The starting design is a helical minibinder of 82 residues, set against the C-terminal domain of a transcriptional regulatory protein from Bacteroidota.

Target sequence: MSHTGIEQELSHREAEILKRLCENRNQVVNTQNILLDLWGDDSFFNSRSLHVFITKLRHKLSKDERIRIVNVRGIGYKLIIN

Starting design: MPKSKKEKKVFRLARQLFSILLAALSGKIDKKEAISIVKSRLKEIEKLIKSDPELKEKVESMIDAVVYLLIGLIEQAEEEEQ

Backbone model:
């Protein structure tokens, strides 16, 4: 039927996070490394901001059930493509 | 400050941030001023929970909701500047 090319646009920060996860797909990207790279520090507020952006990405990517972003607790995030 | 009073203060501050964010999103107060106040109050919360991992965990979901609304308010304010 209709192509799904009309997806909700990613914010700049969402795109930067997704890029890093895709470049390391199927491997855990450490939370602190993402925060230091994109926010400049790993403060509590920035860690919650990252969590919120991950939630937004999960929602925007939910159309493709092969794509999952998993939280490896205490370590980081991993993008899985099956 | 006793642990139970600190916990009550943190949750009270977080609830106040929801009120500020909702007022700004409905146009009742200035968006840029609300963003500044909320960011300042989040730093205050961070100081209160800095050395208390149990309280950090208890308040995380509420802070995530505040941050979610704040990010949306920031995006809305940026769109209005165009």
């Amino acid at each position: 039927m209709s192509h799904t090319g009309i997806e909700q646009e990613l914010s700049h920060r969402e795109a930067e996070i997704l890029k890093r996860l895709c470049e390391n797909r199927n491997q855990v990207v450490n939370t602190q490394n993402i925060l230091l790279d994109l926010w400049g520090d790993d403060s509590f507020f920035n860690s919650r901001s990252l969590h919120v952006f991950i939630t937004k990405l999960r929602h925007k990517l939910s159309k493709d059930e092969r794509i999952r972003i998993v939280n490896v607790r205490g370590i980081g995030y991993k993008l899985i493509i099956n | 400050m006793p642990k139970s009073k600190k916990e009550k203060k943190v949750f009270r501050l977080a609830r106040q941030l929801f009120s500020i964010l909702l007022a700004a999103l409905s146009g009742k107060i200035d968006k840029k001023e609300a963003i500044s106040i909320v960011k300042s109050r989040l730093k205050e919360i961070e100081k209160l929970i800095k050395s208390d991992p149990e309280l950090k965990e208890k308040v995380e979901s509420m802070i995530d909701a505040v941050v979610y609304l704040l990010i949306g308010l920031i995006e809305q304010a940026e769109e209005e500047e165009q």

The binder meets the target with its second and third helices. Its Leu42, Glu46, Ile49, Lys56, Ile63 and Leu70 gather around the target's Phe44 and Phe45. Along the third helix, Glu60 and Asp64 form salt bridges with the target's Arg48, while Val67, Tyr68 and Ile71 cover the target surface around Val52. All structures and binding effects described here come from computation, not experiment. Each mutant is built on the best design so far, called the template, and compared with it.

Ile71Phe, in the binder's third helix, gives a predicted loss. Isoleucine rests against the target's Val52 and Phe53. The aromatic ring keeps Phe53 but trades Val52 for Ser49, and exchanging a nonpolar partner for a polar one may account for the cost.

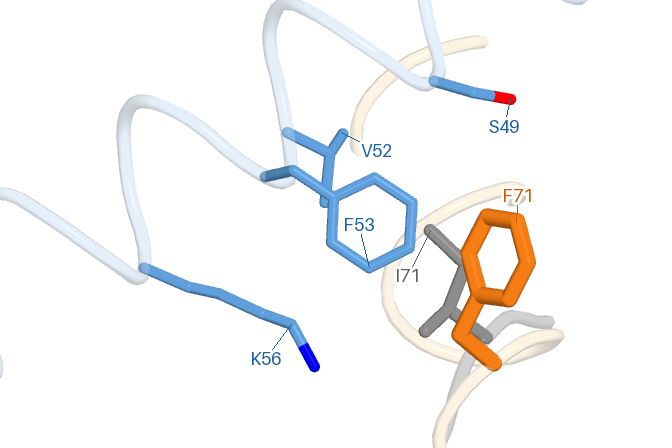
Ile71Phe beside the target's Ser49, Val52, Phe53 and Lys56, with the old side chain in gray, the new one in orange and target residues in blue. Throughout, dashed lines are the polar contacts of just the one model drawn; the text goes by what most predictions agree on, which may be fewer bonds.

In the second helix, Glu46Val is predicted to destabilize the complex severely. The glutamate lies against the target's Phe44 and hydrogen-bonds to its backbone, a bond that a valine side chain cannot make. The mutant cannot be placed reliably on the target, so the precise cause remains uncertain.

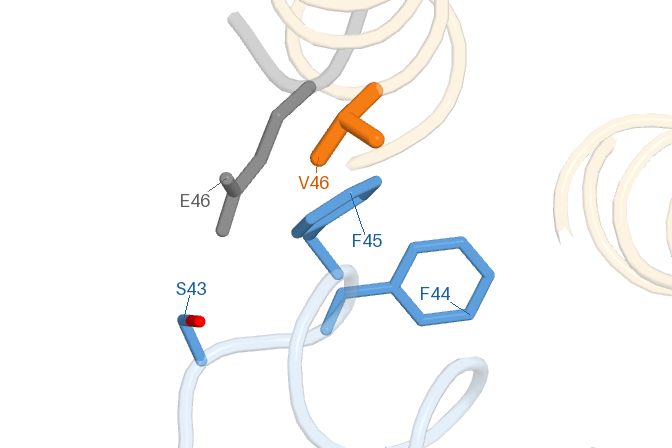
Glu46Val with the target's Ser43, Phe44 and Phe45.

Glu79Lys leaves predicted binding about the same. Near the end of the third helix, neither side chain makes lasting contact with the target, which probably explains why reversing the charge matters so little. The template keeps its glutamate.

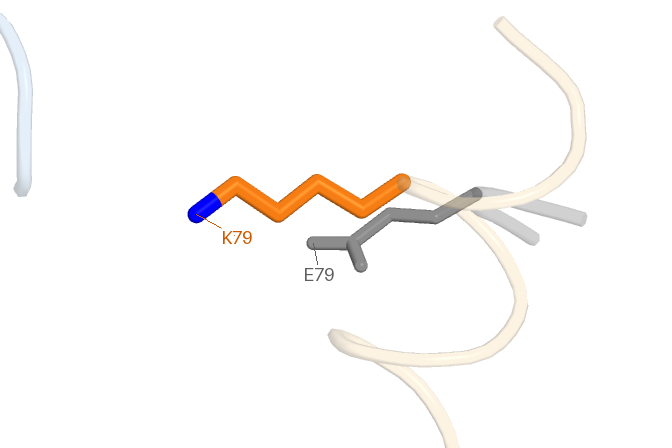
Glu79Lys, with no target residue near enough to be drawn.

The double change Ile63Gln/Leu70His brings a large predicted loss. In the template, these third-helix residues supply nonpolar surface: Ile63 to the target's Phe44 and Arg48, and Leu70 to its Phe45. With both made polar, no dependable binding arrangement emerges. Poorer burial of the aromatic rings is a plausible cause, but the blame cannot be divided between the changes.

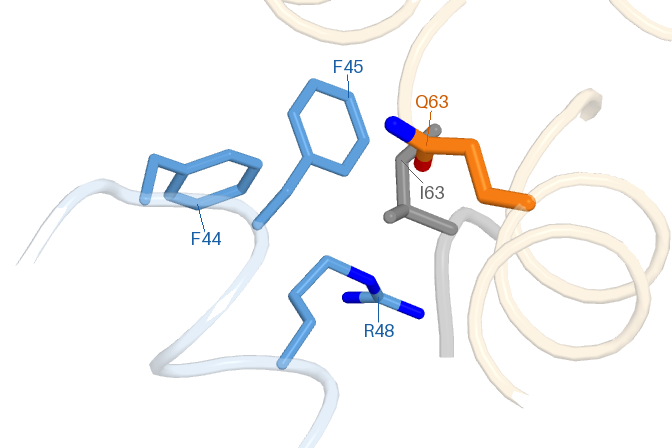
Ile63Gln with the target's Phe44, Phe45 and Arg48.

With Ile49Met, in the second helix, the predicted stability of the complex hardly moves. Methionine leans on the target's Phe44 just as isoleucine does, suggesting that either hydrophobic shape will serve. The change is not adopted.

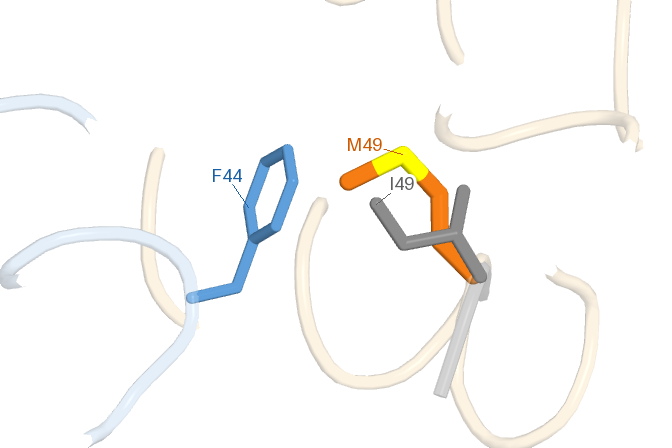
Ile49Met next to the target's Phe44.

Glu60Gly is predicted to destabilize the complex. This third-helix glutamate both lies along the target's Arg48 and pairs with its positive charge, whereas glycine only grazes it. The missing salt bridge and packing are the likely cost, perhaps compounded by glycine's low helix propensity.

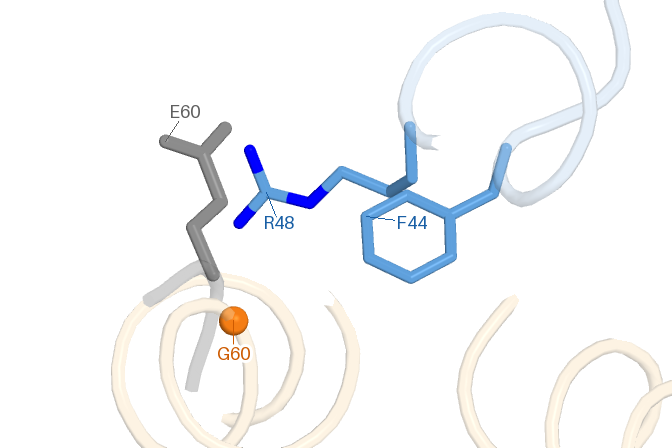
Glu60Gly with the target's Phe44 and Arg48.

A predicted loss follows from Tyr68Phe/Ile71Glu, both in the third helix. Phe68 preserves the tyrosine's packing against the target's Val52 and Lys56. Glu71 stays on the target's Phe53 and hydrogen-bonds to Ser49, but gives up Val52. A charge beside this hydrophobic patch is the more obvious suspect, although neither change is tested alone.

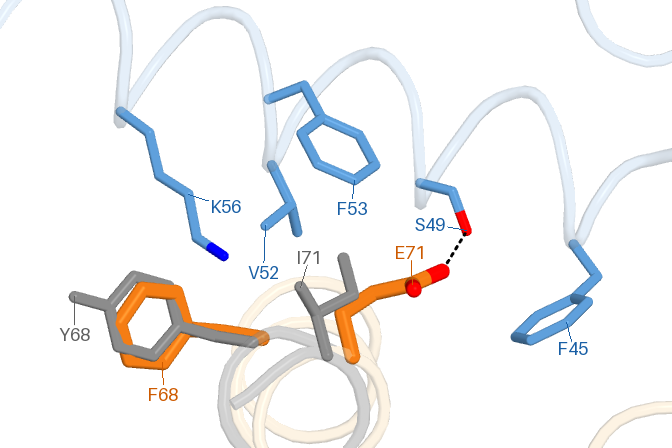
Tyr68Phe/Ile71Glu with the target's Phe45, Ser49, Val52, Phe53 and Lys56.

Glu57His/Ile63Thr, also in the third helix, is about neutral for predicted binding and is not retained. Histidine abandons the glutamate's salt bridge to the target's Arg73, while threonine maintains the packing against Phe44 and Arg48. Unless the effects cancel, that bridge is dispensable and position 63 tolerates a small, partly polar side chain branched like isoleucine.

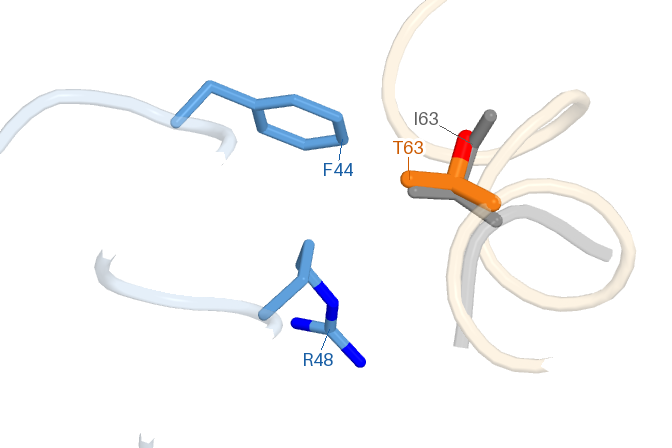
Ile63Thr with the target's Phe44 and Arg48.

Val67Leu, in the middle of the third helix's binding face, is predicted to stabilize the complex. Valine touches the target's Phe45, Arg48, Ser49 and Val52, yet leucine packs only against Arg48. Elsewhere, the binder's Ile45, Glu46 and Ile63 come into contact with the target's Phe45, and Glu46 lets go of Phe44, backbone hydrogen bond included. The benefit may therefore come from a resettling of the interface around Phe45. Evidently the Glu46 hydrogen bond is not essential in this arrangement. The mutant becomes the template.

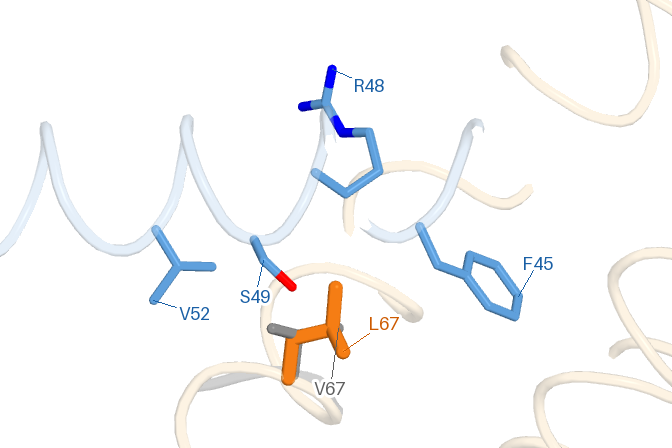
Val67Leu with the target's Phe45, Arg48, Ser49 and Val52.

On that template, Ile71Phe/Gly72Thr yields a predicted gain. Phe71 now reaches the target's Ser49 while holding both Val52 and Phe53, and Thr72 hydrogen-bonds to the target's Lys56, where glycine had no steady partner. The binder's Asp64 also meets Val52, and its Glu75 forms a salt bridge with the target's Lys60, although Glu79 approaches the like-charged Glu9 of the target. Since Ile71Phe alone was a predicted loss with Val67, the outcome could reflect Thr72, a better setting for the ring with Leu67, or both. Both changes join the template.

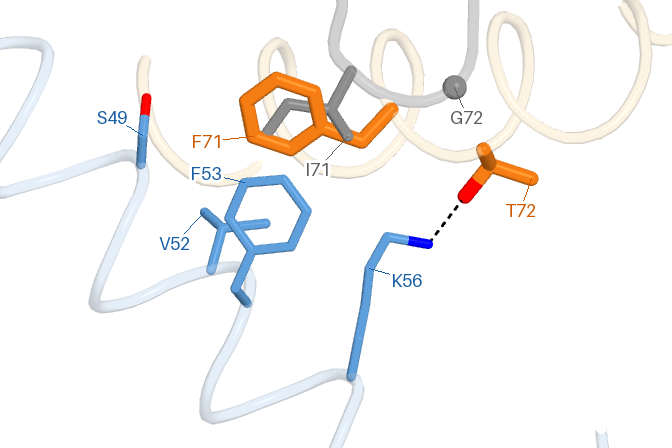
Ile71Phe/Gly72Thr with the target's Ser49, Val52, Phe53 and Lys56.

Leu67Ile/Glu75Asp is predicted to destabilize the complex greatly. Isoleucine recovers the contacts that valine had, but the binder's Ile45 and Ile63 leave the target's Phe45, and Phe71 leaves Val52. Further along the third helix, the shorter Asp75 loses the salt bridge to the target's Lys60, though it also escapes the like charge of Glu14. Either the altered packing or the broken bridge could be responsible.

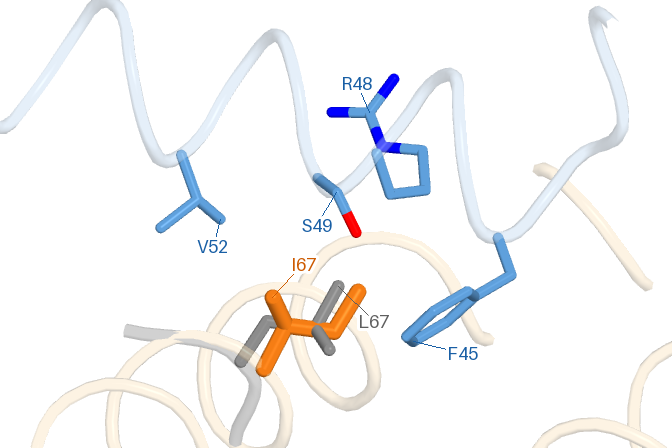
Leu67Ile with the target's Phe45, Arg48, Ser49 and Val52.

Early in the binder's third helix, Lys56Leu produces a predicted loss. Both lysine and leucine rest on the target's Phe44, so the contacts offer no clear explanation.

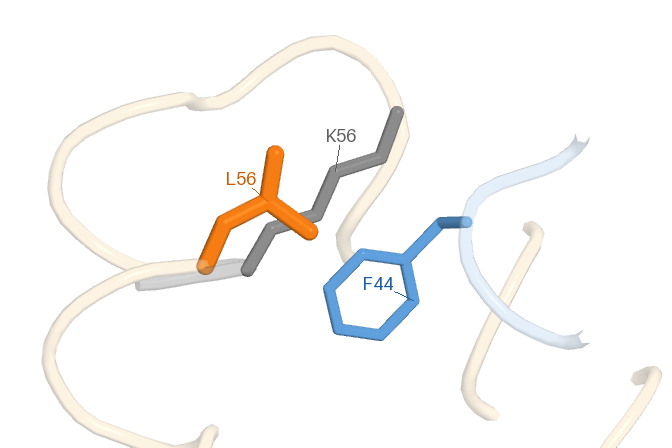
The binder's Lys56Leu beside the target's Phe44.

For Leu67Met, the predicted loss is large. Methionine contacts the target's Ser49 instead of Arg48, and the binder's Asp64 slips off Val52. Because this change stands alone, it suggests that the site depends on leucine's shape, which a flexible, unbranched chain of similar size does not reproduce.

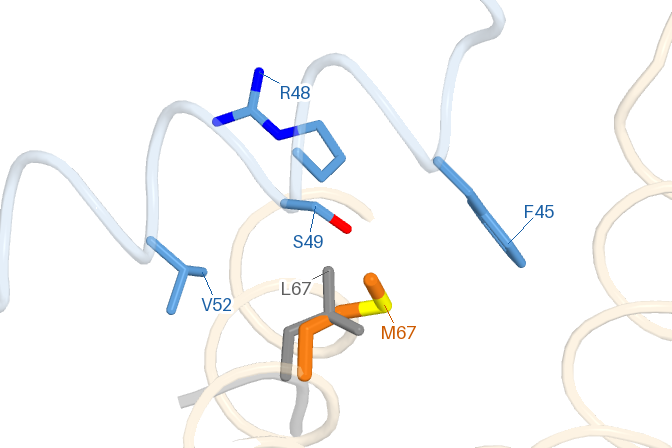
Leu67Met with the target's Phe45, Arg48, Ser49 and Val52.

Lys5Pro/Lys56Gln makes no appreciable difference to predicted binding, and the template stands. Position 5, in the first helix, has no steady contact with the target before or after. Gln56 keeps the packing against the target's Phe44. Set beside the leucine result, this suggests that the position suits a long side chain with a polar tip, charged or not.

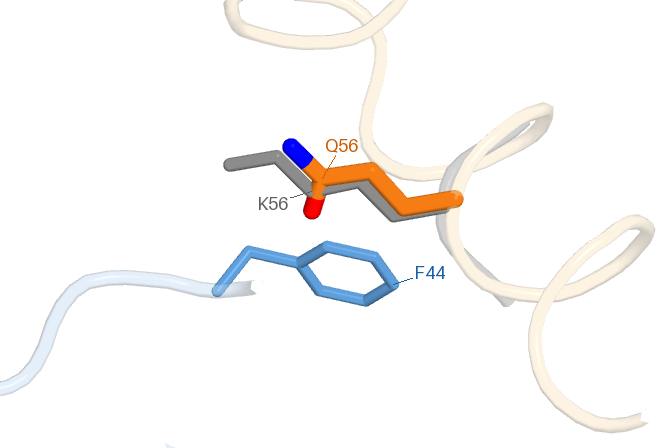
The binder's Lys56Gln beside the target's Phe44.

Tyr68Leu is predicted to destabilize the complex. In the current template, this third-helix tyrosine packs against the target's Val52, Lys56 and His59, and hydrogen-bonds to His59. Leucine keeps Val52 and Lys56 but no longer reaches the histidine. The binder's Thr72 also loses its hydrogen bond, and Glu75 switches from the target's Lys60 to its Lys56. The tyrosine thus appears to support neighboring polar interactions as well as its own.

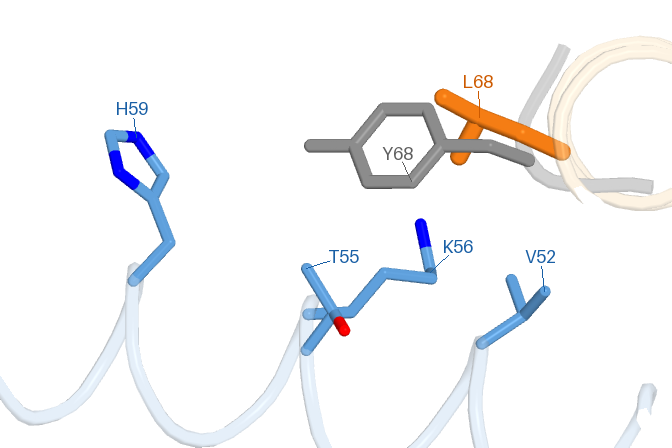
Tyr68Leu with the target's Val52, Thr55, Lys56 and His59.

Leu67Phe/Thr72Tyr results in a large predicted loss. Phe67 retains the target's Arg48 and adds Phe45, but Tyr72 finds no stable partner in place of threonine's hydrogen bond to the target's Lys56. The binder's Asp64 leaves Val52, the Glu75 salt bridge breaks, and Glu79 moves away from the target's Glu9. The bulky rings may displace the third helix, though their separate effects are unknown.

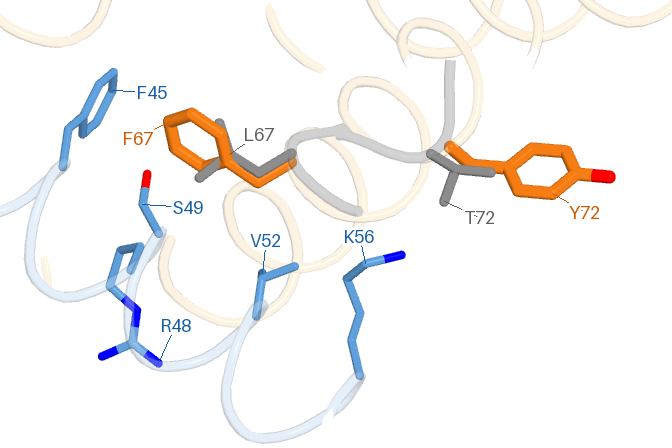
Leu67Phe/Thr72Tyr with the target's Phe45, Arg48, Ser49, Val52 and Lys56.

The best design overall is Val67Leu/Ile71Phe/Gly72Thr, which has a confidently modelled interface and a large predicted gain over the start.

Final design: MPKSKKEKKVFRLARQLFSILLAALSGKIDKKEAISIVKSRLKEIEKLIKSDPELKEKVESMIDAVLYLLFTLIEQAEEEEQ

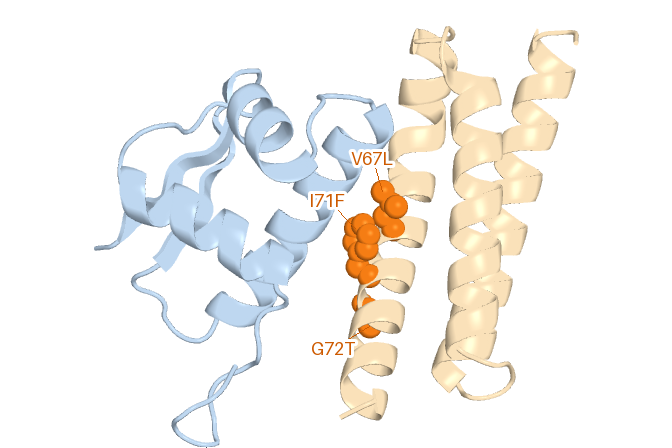
The final complex, with the target in pale blue, the binder in pale orange and the side chains that differ from the start as orange spheres.

For this target, the predictions favor a binder that covers the exposed rings of Phe44 and Phe45, using nonpolar residues at binder positions 42, 45, 49 and 63, flanked by Glu46 and a long, polar-tipped residue at 56. The target's Arg48 is served by the acidic Glu60 and Asp64, with Leu67 packed against it. Beyond these, the favored combination is Phe71 over the target's Val52 and Phe53, Tyr68 reaching its His59, Thr72 bonding to its Lys56 and Glu75 pairing with its Lys60.

The predictions argue against valine at 46, leucine at 56 or 68, glycine at 60 and methionine at 67. Less certainly, because they appear only in pairs, they disfavor making both 63 and 70 polar, placing a charge at 71, shortening Glu75, and using isoleucine at 67 or aromatic rings at 67 and 72. At position 67 especially, what appears to count is how the surrounding interface fits, more than how much of the target the side chain itself touches.